Student: The target is a cysteine methyltransferase from Galactobacter, possibly just one domain of it: MPAFPDPESIDEAVYRVLEAVPAGRVTSYGAVAELLGLSTPRRPAAAMRRAPDGLPWWRLIRADGTLPPTLLARAREHREREGTPHGTLGAQPSARWEPTPEEVDAILARLDELREPSA

The starting nanobody, numbered sequentially along the chain, is: QVQLQESGGGLVQAGGSLRLSCAASGSTSGIFLMGWYRQAPGKEREFVATIWPAGMALYADSVKGRFTISRDNAKNTVYLQMNSLKPEDTAVYYCAVDDLDDDDAQSYYLYWGQGTQVTVSS

Predicted complex (target, then binder):
Amino acid sequence: MPAFPDPESIDEAVYRVLEAVPAGRVTSYGAVAELLGLSTPRRPAAAMRRAPDGLPWWRLIRADGTLPPTLLARAREHREREGTPHGTLGAQPSARWEPTPEEVDAILARLDELREPSA
Amino acid sequence: QVQLQESGGGLVQAGGSLRLSCAASGSTSGIFLMGWYRQAPGKEREFVATIWPAGMALYADSVKGRFTISRDNAKNTVYLQMNSLKPEDTAVYYCAVDDLDDDDAQSYYLYWGQGTQVTVSS
């Protein structure tokens, strides 16, 4: 896959992947990085520093299924509303979003405009 | 390690205002979310507000419209402006900071301040 030309394009790609996560499902920083061809989960984490209003931040978790502790109360409200499988400390493994290859291809196709032209 | 120092607590009459501050020091490059919790005597610690680095903020329903959270990233400081205070806001207020491991984003550390007392009299 061609590279992203700048940090803002990577941020936007991360936000679009999060917006594609269905209600009731969660994804991880590592899974987002892998889907986008990024070398480290640190880059999606950096995008969250600039998270815009309206972003479904409760659908993004760490590898161990947790959210930052300061977000847990609000995340539980969203998870209960959306029917996300969860326990006291975070989302359960059964909540993990596992898109089909066709779904991944559709997402990546909608992100092509953010990437550099083929070099 | 991150060290947190709260200030701004005190005694105030109902309807009054206070502004809490919490300055972070130490290894601050990984600081992500900053926020406030509170604990009244005999009750569990409860969420008050949290703020992202770019300024998106979340509030407990009980404080919406009365409290405003903000942060100064250059000073690594988070603030809580508390207006229209009620006796039920009486609690020890704790600063909380979430530090995201910048090499692995798969783990987090939560740091707490020692707390500052807010007492709202009738």
């Amino acid at each position: 896959m061609p590279a992203f030309p700048d940090p803002e394009s990577i941020d936007e790609a991360v936000y679009r992947v999060l917006e594609a996560v269905p209600a009731g499902r969660v994804t991880s920083y590592g899974a987002v990085a892998e889907l986008l061809g990024l070398s480290t989960p640190r880059r999606p984490a950096a995008a969250m520093r600039r998270a815009p209003d309206g972003l479904p931040w409760w659908r993004l978790i760490r590898a161990d299924g947790t959210l930052p502790p300061t977000l847990l109360a609000r995340a539980r409200e969203h998870r209960e509303r959306e029917g996300t499988p969860h326990g006291t400390l975070g989302a359960q493994p059964s909540a993990r979003w596992e898109p089909t290859p066709e779904e991944v291809d559709a997402i990546l196709a909608r992100l092509d405009e953010l990437r550099e032209p083929s070099a | 390690q991150v060290q947190l120092q709260e200030s701004g607590g005190g005694l105030v009459q109902a309807g009054g205002s206070l502004r809490l501050s919490c300055a972070a020091s130490g290894s601050t490059s990984g600081i992500f979310l900053m926020g406030w919790y509170r604990q009244a005597p005999g009750k569990e610690r409860e969420f008050v507000a949290t703020i992202w680095p770019a300024g998106m903020a979340l509030y407990a329903d009980s404080v919406k419209g009365r409290f405003t959270i903000s942060r100064d990233n250059a000073k690594n400081t988070v603030y809580l402006q508390m207006n229209s205070l009620k006796p039920e806001d009486t609690a020890v207020y704790y600063c909380a900071v979430d530090d995201l491991d910048d090499d692995d984003a798969q783990s987090y550390y939560l740091y707490w301040g020692q707390g500052t007392q807010v007492t709202v009299s009738s």

Tutor: All structures and binding effects here are predictions, and none of these binders has been made or tested.

Student: The first trial is G30D/F32G, both in CDR1. What happens?

Tutor: Predicted affinity rises, and this becomes the template. Binder Phe32 lies against target Met48, Arg49 and Pro68, whereas Gly32 only grazes Arg49, as position 30 does before and after. In the binder's CDR3, Asp98 gains contact with target Pro69 and Leu100 with target Arg49, while Leu110 leaves Pro69. Removing the ring may let CDR3 settle differently, and Asp30 may suit the nearby positive charge, but neither replacement can be credited alone.

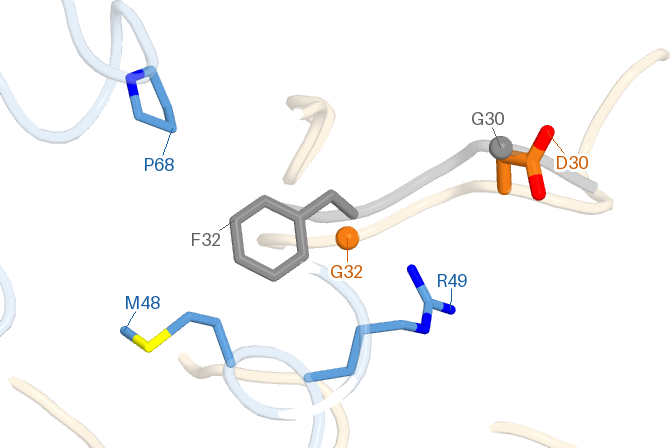
G30D/F32G near target Met48, Arg49 and Pro68, with old side chains in gray, new ones in orange and target residues in blue. The close-ups each come from a single predicted structure, whose polar contacts are dashed; the text goes by what most predictions agree on, which may be fewer bonds.

Student: What about A96N, at the base of CDR3?

Tutor: Predicted affinity increases greatly, so Asn96 joins Asp30 and Gly32 in the template. Like alanine, it only brushes target Thr70. The differences lie elsewhere: binder Asp61 forms a salt bridge with target Arg74, and target Arg62 gains a hydrogen bond to the backbone of binder Asp99 and contact with binder Asp103. Binder Tyr108 loses its hydrogen bond to Arg62. The benefit seems indirect, perhaps through the way CDR3 sits.

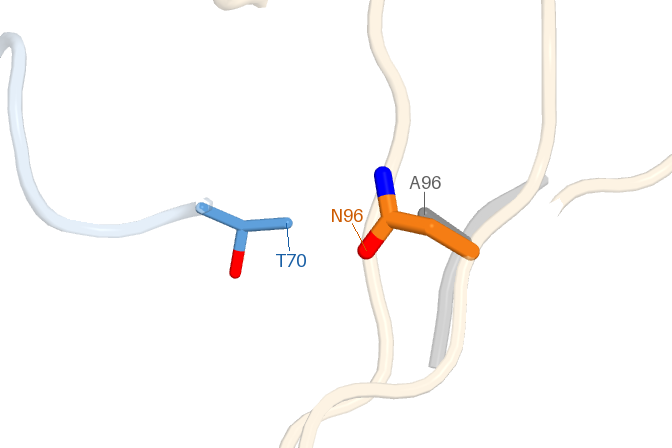
A96N beside target Thr70.

Student: And D98P, a little further along that loop?

Tutor: Predicted affinity falls steeply, and no reliable pose emerges. Binder Asp98 rests against target Pro68 and Thr70, hydrogen bonding to both the side chain and backbone of Thr70. Proline has no polar side chain and restricts the loop's backbone, either of which could explain the loss.

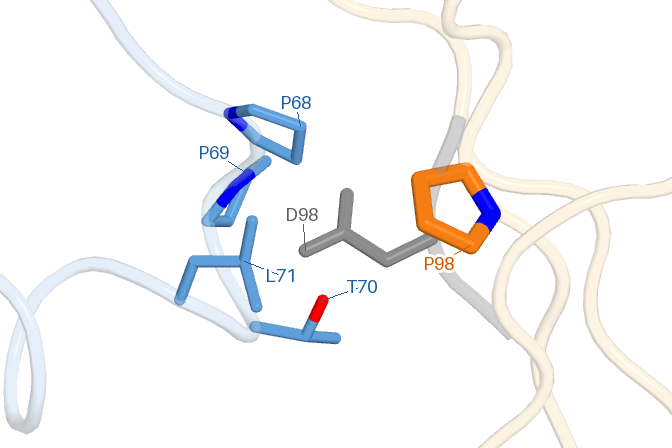
D98P with target Pro68, Pro69, Thr70 and Leu71.

Student: How does T50S/L58A in CDR2 fare?

Tutor: There is a large decrease in predicted affinity, with the binder's placement uncertain. In the template, binder Leu58 sits against target Trp57, and binder Thr50 lightly touches target Leu71. Both replacements remove carbon atoms, probably thinning the cover over this hydrophobic patch.

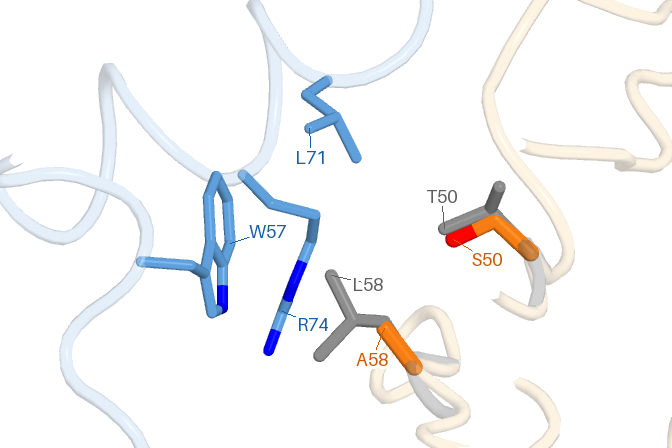
T50S/L58A laid onto the template's pose, near target Trp57, Leu71 and Arg74.

Student: What does L58Y/N96L do?

Tutor: Predicted affinity drops sharply, again without a trustworthy pose. A tyrosine ring may not fit where binder Leu58 meets target Trp57, or leucine may undo the indirect benefit of binder Asn96. This trial cannot separate the two.

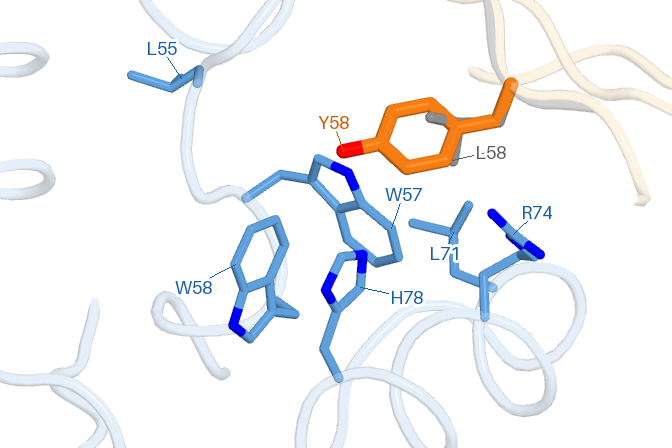
L58Y laid onto the template's pose, among target residues including Trp57, Leu71 and Arg74.

Student: Next is G32A/L100R, in CDR1 and CDR3.

Tutor: Predicted affinity decreases heavily, and the complex cannot be modelled with confidence. Binder Leu100 makes light contact with target Tyr29, Ala45, Arg49 and Pro68. An arginine there would bring positive charge toward target Arg49 and Arg42, which is plausibly unfavorable. Alanine at binder position 32 also adds a methyl group and reduces backbone freedom.

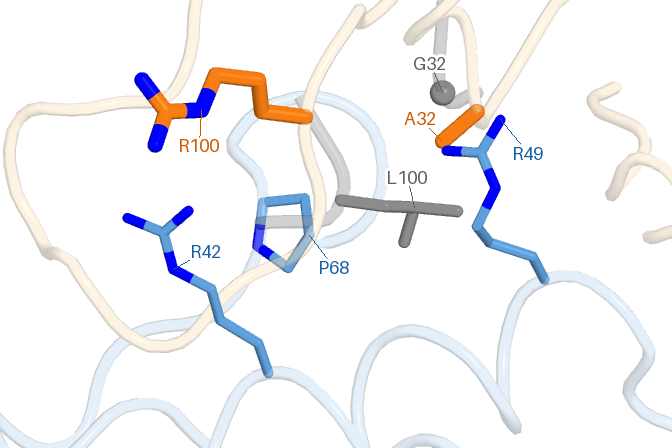
G32A/L100R near target Arg42, Arg49 and Pro68.

Student: What comes of Y108N, late in CDR3?

Tutor: It brings a large fall in predicted affinity. Binder Tyr108 lies against target Arg62, but asparagine holds no lasting contact. Binder Asp99 and Asp103 lose their contacts with Arg62 too, and binder Tyr37 no longer packs against target Thr70. An aromatic ring offers arginine a broad surface, and here it may also steady the surrounding loop.

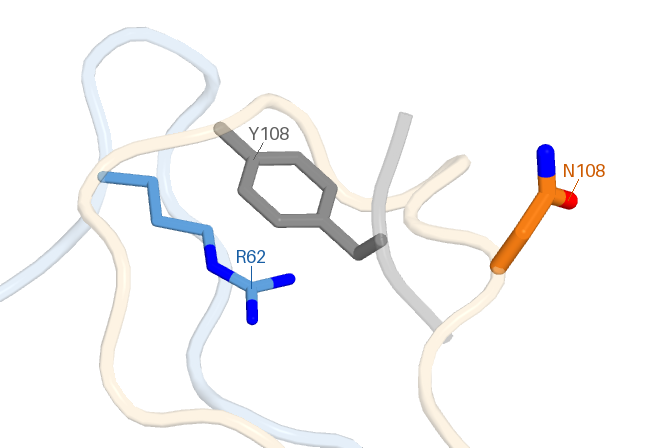
Y108N beside target Arg62.

Student: And Y59G/N96F?

Tutor: Predicted affinity is essentially unchanged, and the template stays. Binder position 59, in CDR2, only skims target Arg74 as either tyrosine or glycine. Binder Phe96 makes fuller contact with target Thr70 than asparagine does. Both replacements may be tolerated, or their effects may cancel. Either way, position 96 does not seem to need a small or polar residue.

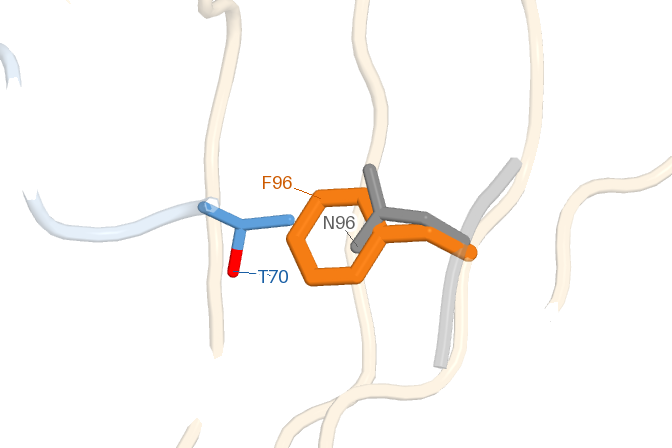
N96F beside target Thr70.

Student: What is the outcome of G32Q/D103Y?

Tutor: Predicted affinity falls a long way, and the pose shifts. Binder Gln32 makes hydrogen bonds to target Arg49 and the backbone of target Ala45. But binder Asp103 bonds to the backbone of target Gly30 and Ala63, and tyrosine gives that up, lying against target Tyr29, Ala45 and Pro68. Binder Asp30 gains a salt bridge with target Arg42, while binder Asp61 comes close to the like charge of target Glu77. The new bonds apparently do not make up for the disrupted arrangement.

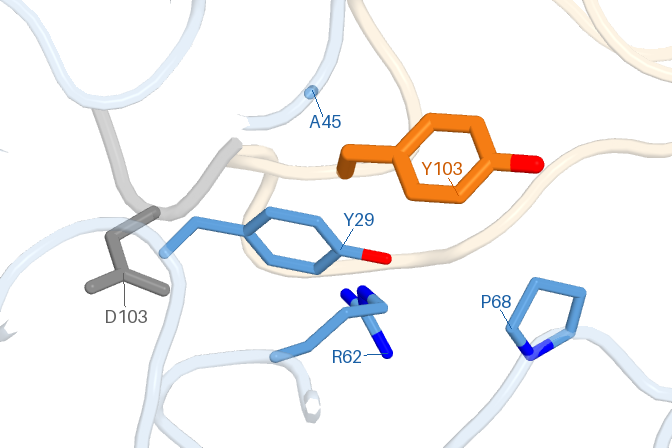
D103Y near target Tyr29, Ala45, Arg62 and Pro68, with the template laid onto the new pose.

Student: How about D101I/Y108E, both in CDR3?

Tutor: Predicted affinity decreases markedly. The backbone of binder Asp101 hydrogen bonds to target Arg62, whereas isoleucine lies against target Arg42 and Ala45. Binder Glu108 and Asp98 both form salt bridges with Arg62, but binder Asp98 and Tyr37 lose their bonds to the backbone of target Thr70. Pairing charges may be worth little when the loop's other anchors move.

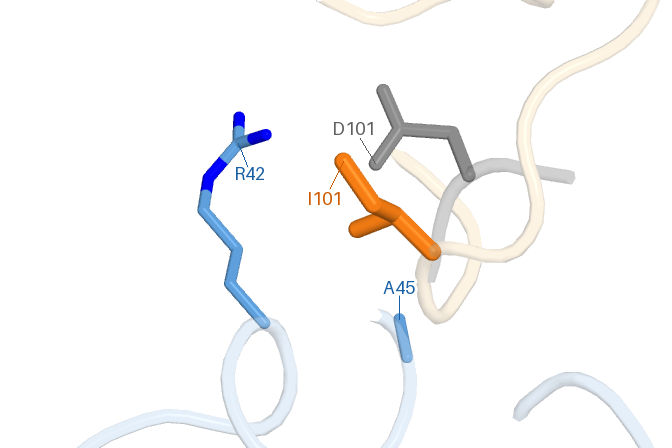
D101I with target Arg42 and Ala45.

Student: What happens with A54Y/L110V, in CDR2 and CDR3?

Tutor: A steep decrease in predicted affinity follows. Binder Tyr54 keeps alanine's backbone hydrogen bond with target Arg49 and its contact with target Arg50, and adds packing against Arg49. The shorter Val110 loses leucine's contact with target Pro69 and only grazes Thr70. The salt bridge from binder Asp61 to target Arg74 also disappears. These losses may outweigh the added ring, though neither replacement is tried alone.

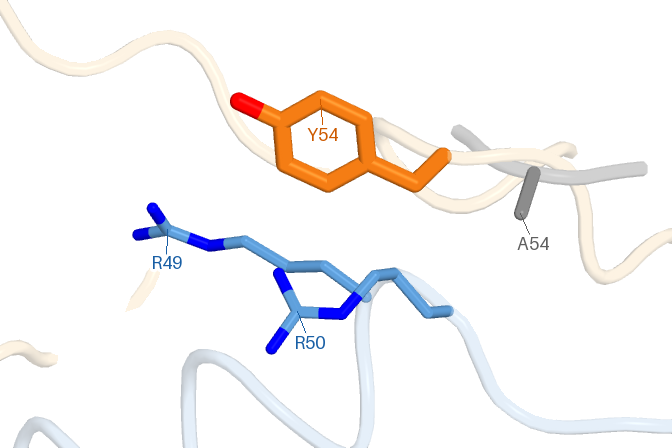
A54Y beside target Arg49 and Arg50.

Student: And L100T by itself?

Tutor: Predicted affinity falls drastically, leaving no dependable pose. Binder Leu100 touches the target only lightly, so its contacts do not explain a loss this large. Leucine may help shape CDR3 in a way that the shorter, polar threonine cannot.

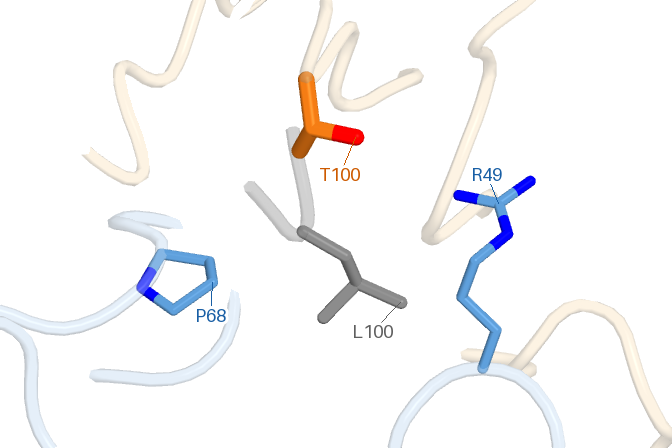
L100T laid onto the template's pose, near target Arg49 and Pro68.

Student: What about L33S/L100I?

Tutor: Here predicted affinity decreases sharply, and the binding position is unresolved. Binder Leu33, in CDR1, lies against target Pro68 and Leu71, a nonpolar surface poorly suited to serine. Isoleucine keeps binder position 100 hydrophobic but, like threonine, branches close to the backbone. Either change could be responsible.

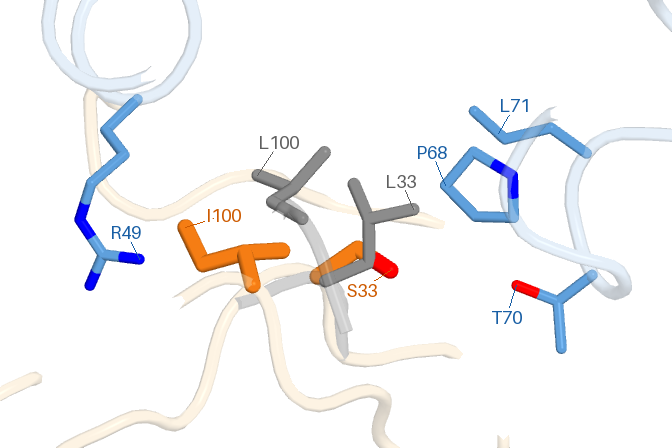
L33S/L100I laid onto the template's pose, near target Arg49, Pro68, Thr70 and Leu71.

Student: How does L58S/D101W turn out?

Tutor: Predicted affinity falls greatly, with no convincing model of the complex. Serine removes the hydrophobic side chain that binder Leu58 presents to target Trp57. Tryptophan replaces the small, charged Asp101 with a bulky ring, which may disturb the binder's backbone bond to target Arg62.

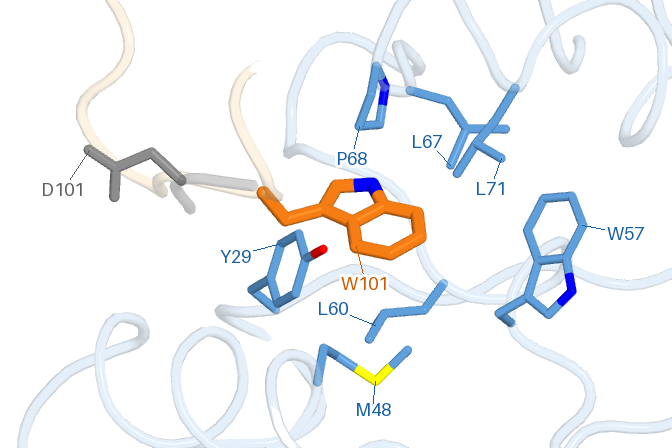
D101W with target residues including Tyr29, Met48, Trp57 and Pro68.

Student: What does Y59Q/D103W give?

Tutor: It gives a large decrease in predicted affinity. Binder Gln59 skims target Arg74 just as tyrosine does. Binder Trp103 lies against target Tyr29, Pro41, Arg42 and Ala45, but lacks aspartate's bonds to the backbone of target Gly30 and Ala63. Binder Asp61 and Asp99 also lose their bonds to target Arg74 and Arg62, respectively. As with Tyr103, a ring seems a poor substitute for a compact hydrogen bond acceptor, although both come with a second replacement.

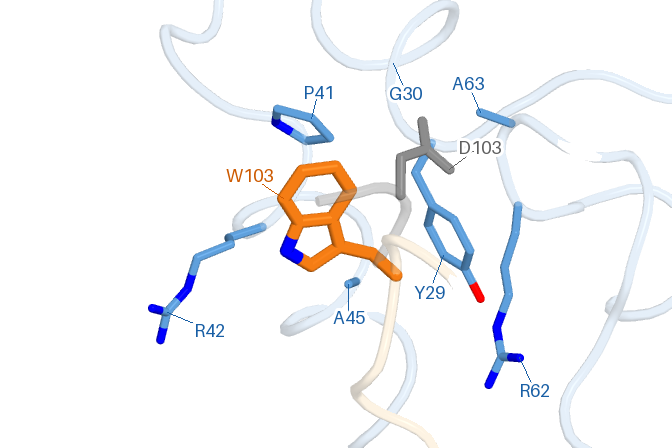
D103W among target residues including Tyr29, Gly30, Arg42, Arg62 and Ala63.

Student: And its neighbor in CDR3, with D102Y?

Tutor: Predicted affinity falls substantially. Binder Asp102 nestles among target Tyr29, Pro41, Arg42 and Ala45, where its negative charge probably suits the arginine. Tyrosine keeps Tyr29 but turns toward Pro68, and its backbone bonds to target Arg62. Binder Leu33 loses contact with Pro68, and binder Tyr37 loses its bond to target Thr70. The ring appears to rearrange the loop at the expense of other contacts.

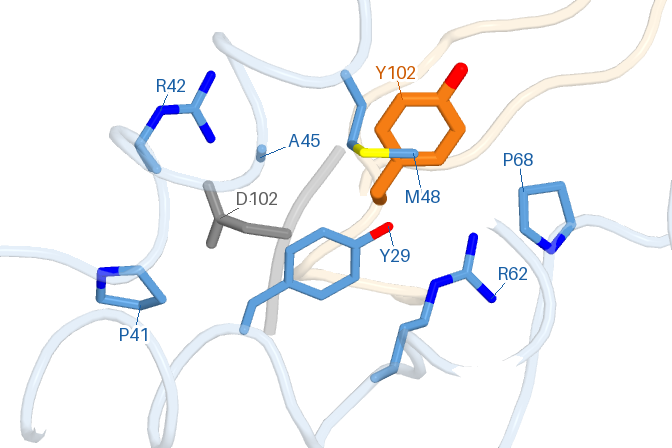
D102Y among target residues including Tyr29, Pro41, Arg42, Arg62 and Pro68.

Student: What is the effect of D99Q/D101T?

Tutor: Predicted affinity decreases steeply, and the pose is in doubt. Both binder aspartates bond to target Arg62 through their backbones, which glutamine and threonine could in principle also do. Their side chains may therefore matter for the loop's shape, or for its negative charge beside target Arg42 and Arg62.

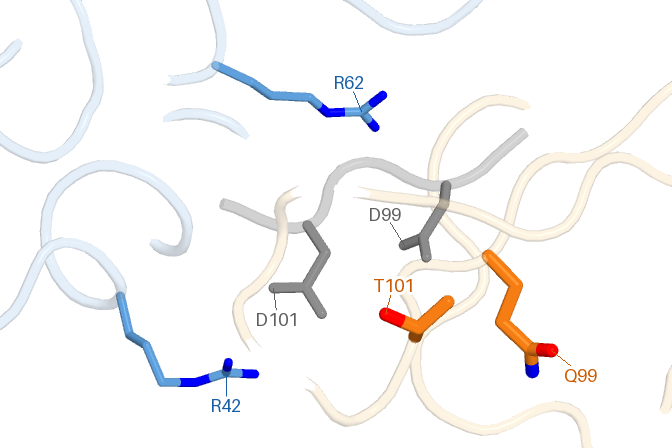
D99Q/D101T laid onto the template's pose, near target Arg42 and Arg62.

Student: Which design is best overall?

Tutor: The template carrying G30D/F32G/A96N. Its predicted affinity is far above the starting design's, and its interface is modelled with confidence: QVQLQESGGGLVQAGGSLRLSCAASGSTSDIGLMGWYRQAPGKEREFVATIWPAGMALYADSVKGRFTISRDNAKNTVYLQMNSLKPEDTAVYYCNVDDLDDDDAQSYYLYWGQGTQVTVSS

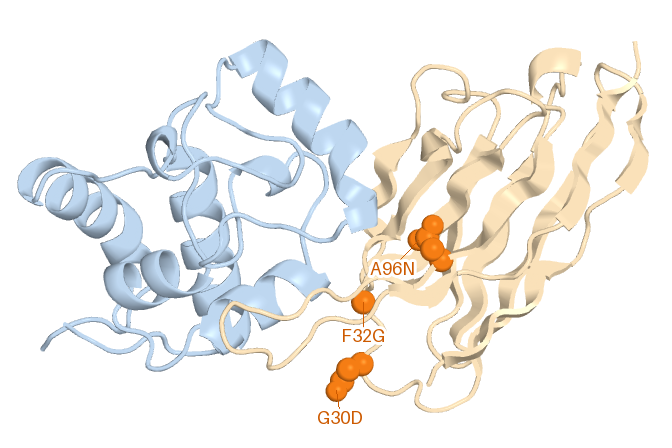
The whole final complex, with the target in pale blue, the binder in pale orange and side chains that differ from the start as orange spheres.

Student: So what does this target want from a binder?

Tutor: The predictions favor an acidic CDR3 against the surface around target Arg42 and Arg62. Binder Asp99 and Asp101 hold Arg62 through their backbones, Asp102 sits by Arg42, and Asp103 bonds to the target's backbone. Single replacements support keeping Asp98 for hydrogen bonding, Leu100 probably for loop shape, Asp102 for a compact fit and Tyr108 for its ring against Arg62.

They also favor hydrophobic cover of target Trp57, Pro68, Pro69 and Leu71 by binder Leu33, Trp52, Met56, Leu58 and Leu110, though the evidence there comes from contacts and paired replacements. The backbones of binder Ile31 and Ala54 hold target Arg49, and framework Tyr37 and Asp61 engage target Thr70 and Arg74. Glycine is favored at binder position 32, alongside Asp30, and asparagine at 96, where phenylalanine may also serve.

The predictions argue against proline at binder position 98, bulky or hydrophobic residues at 101 to 103, and replacing the leucines or Tyr108. An added contact seems to count for little if it displaces the bonds that hold CDR3 in place.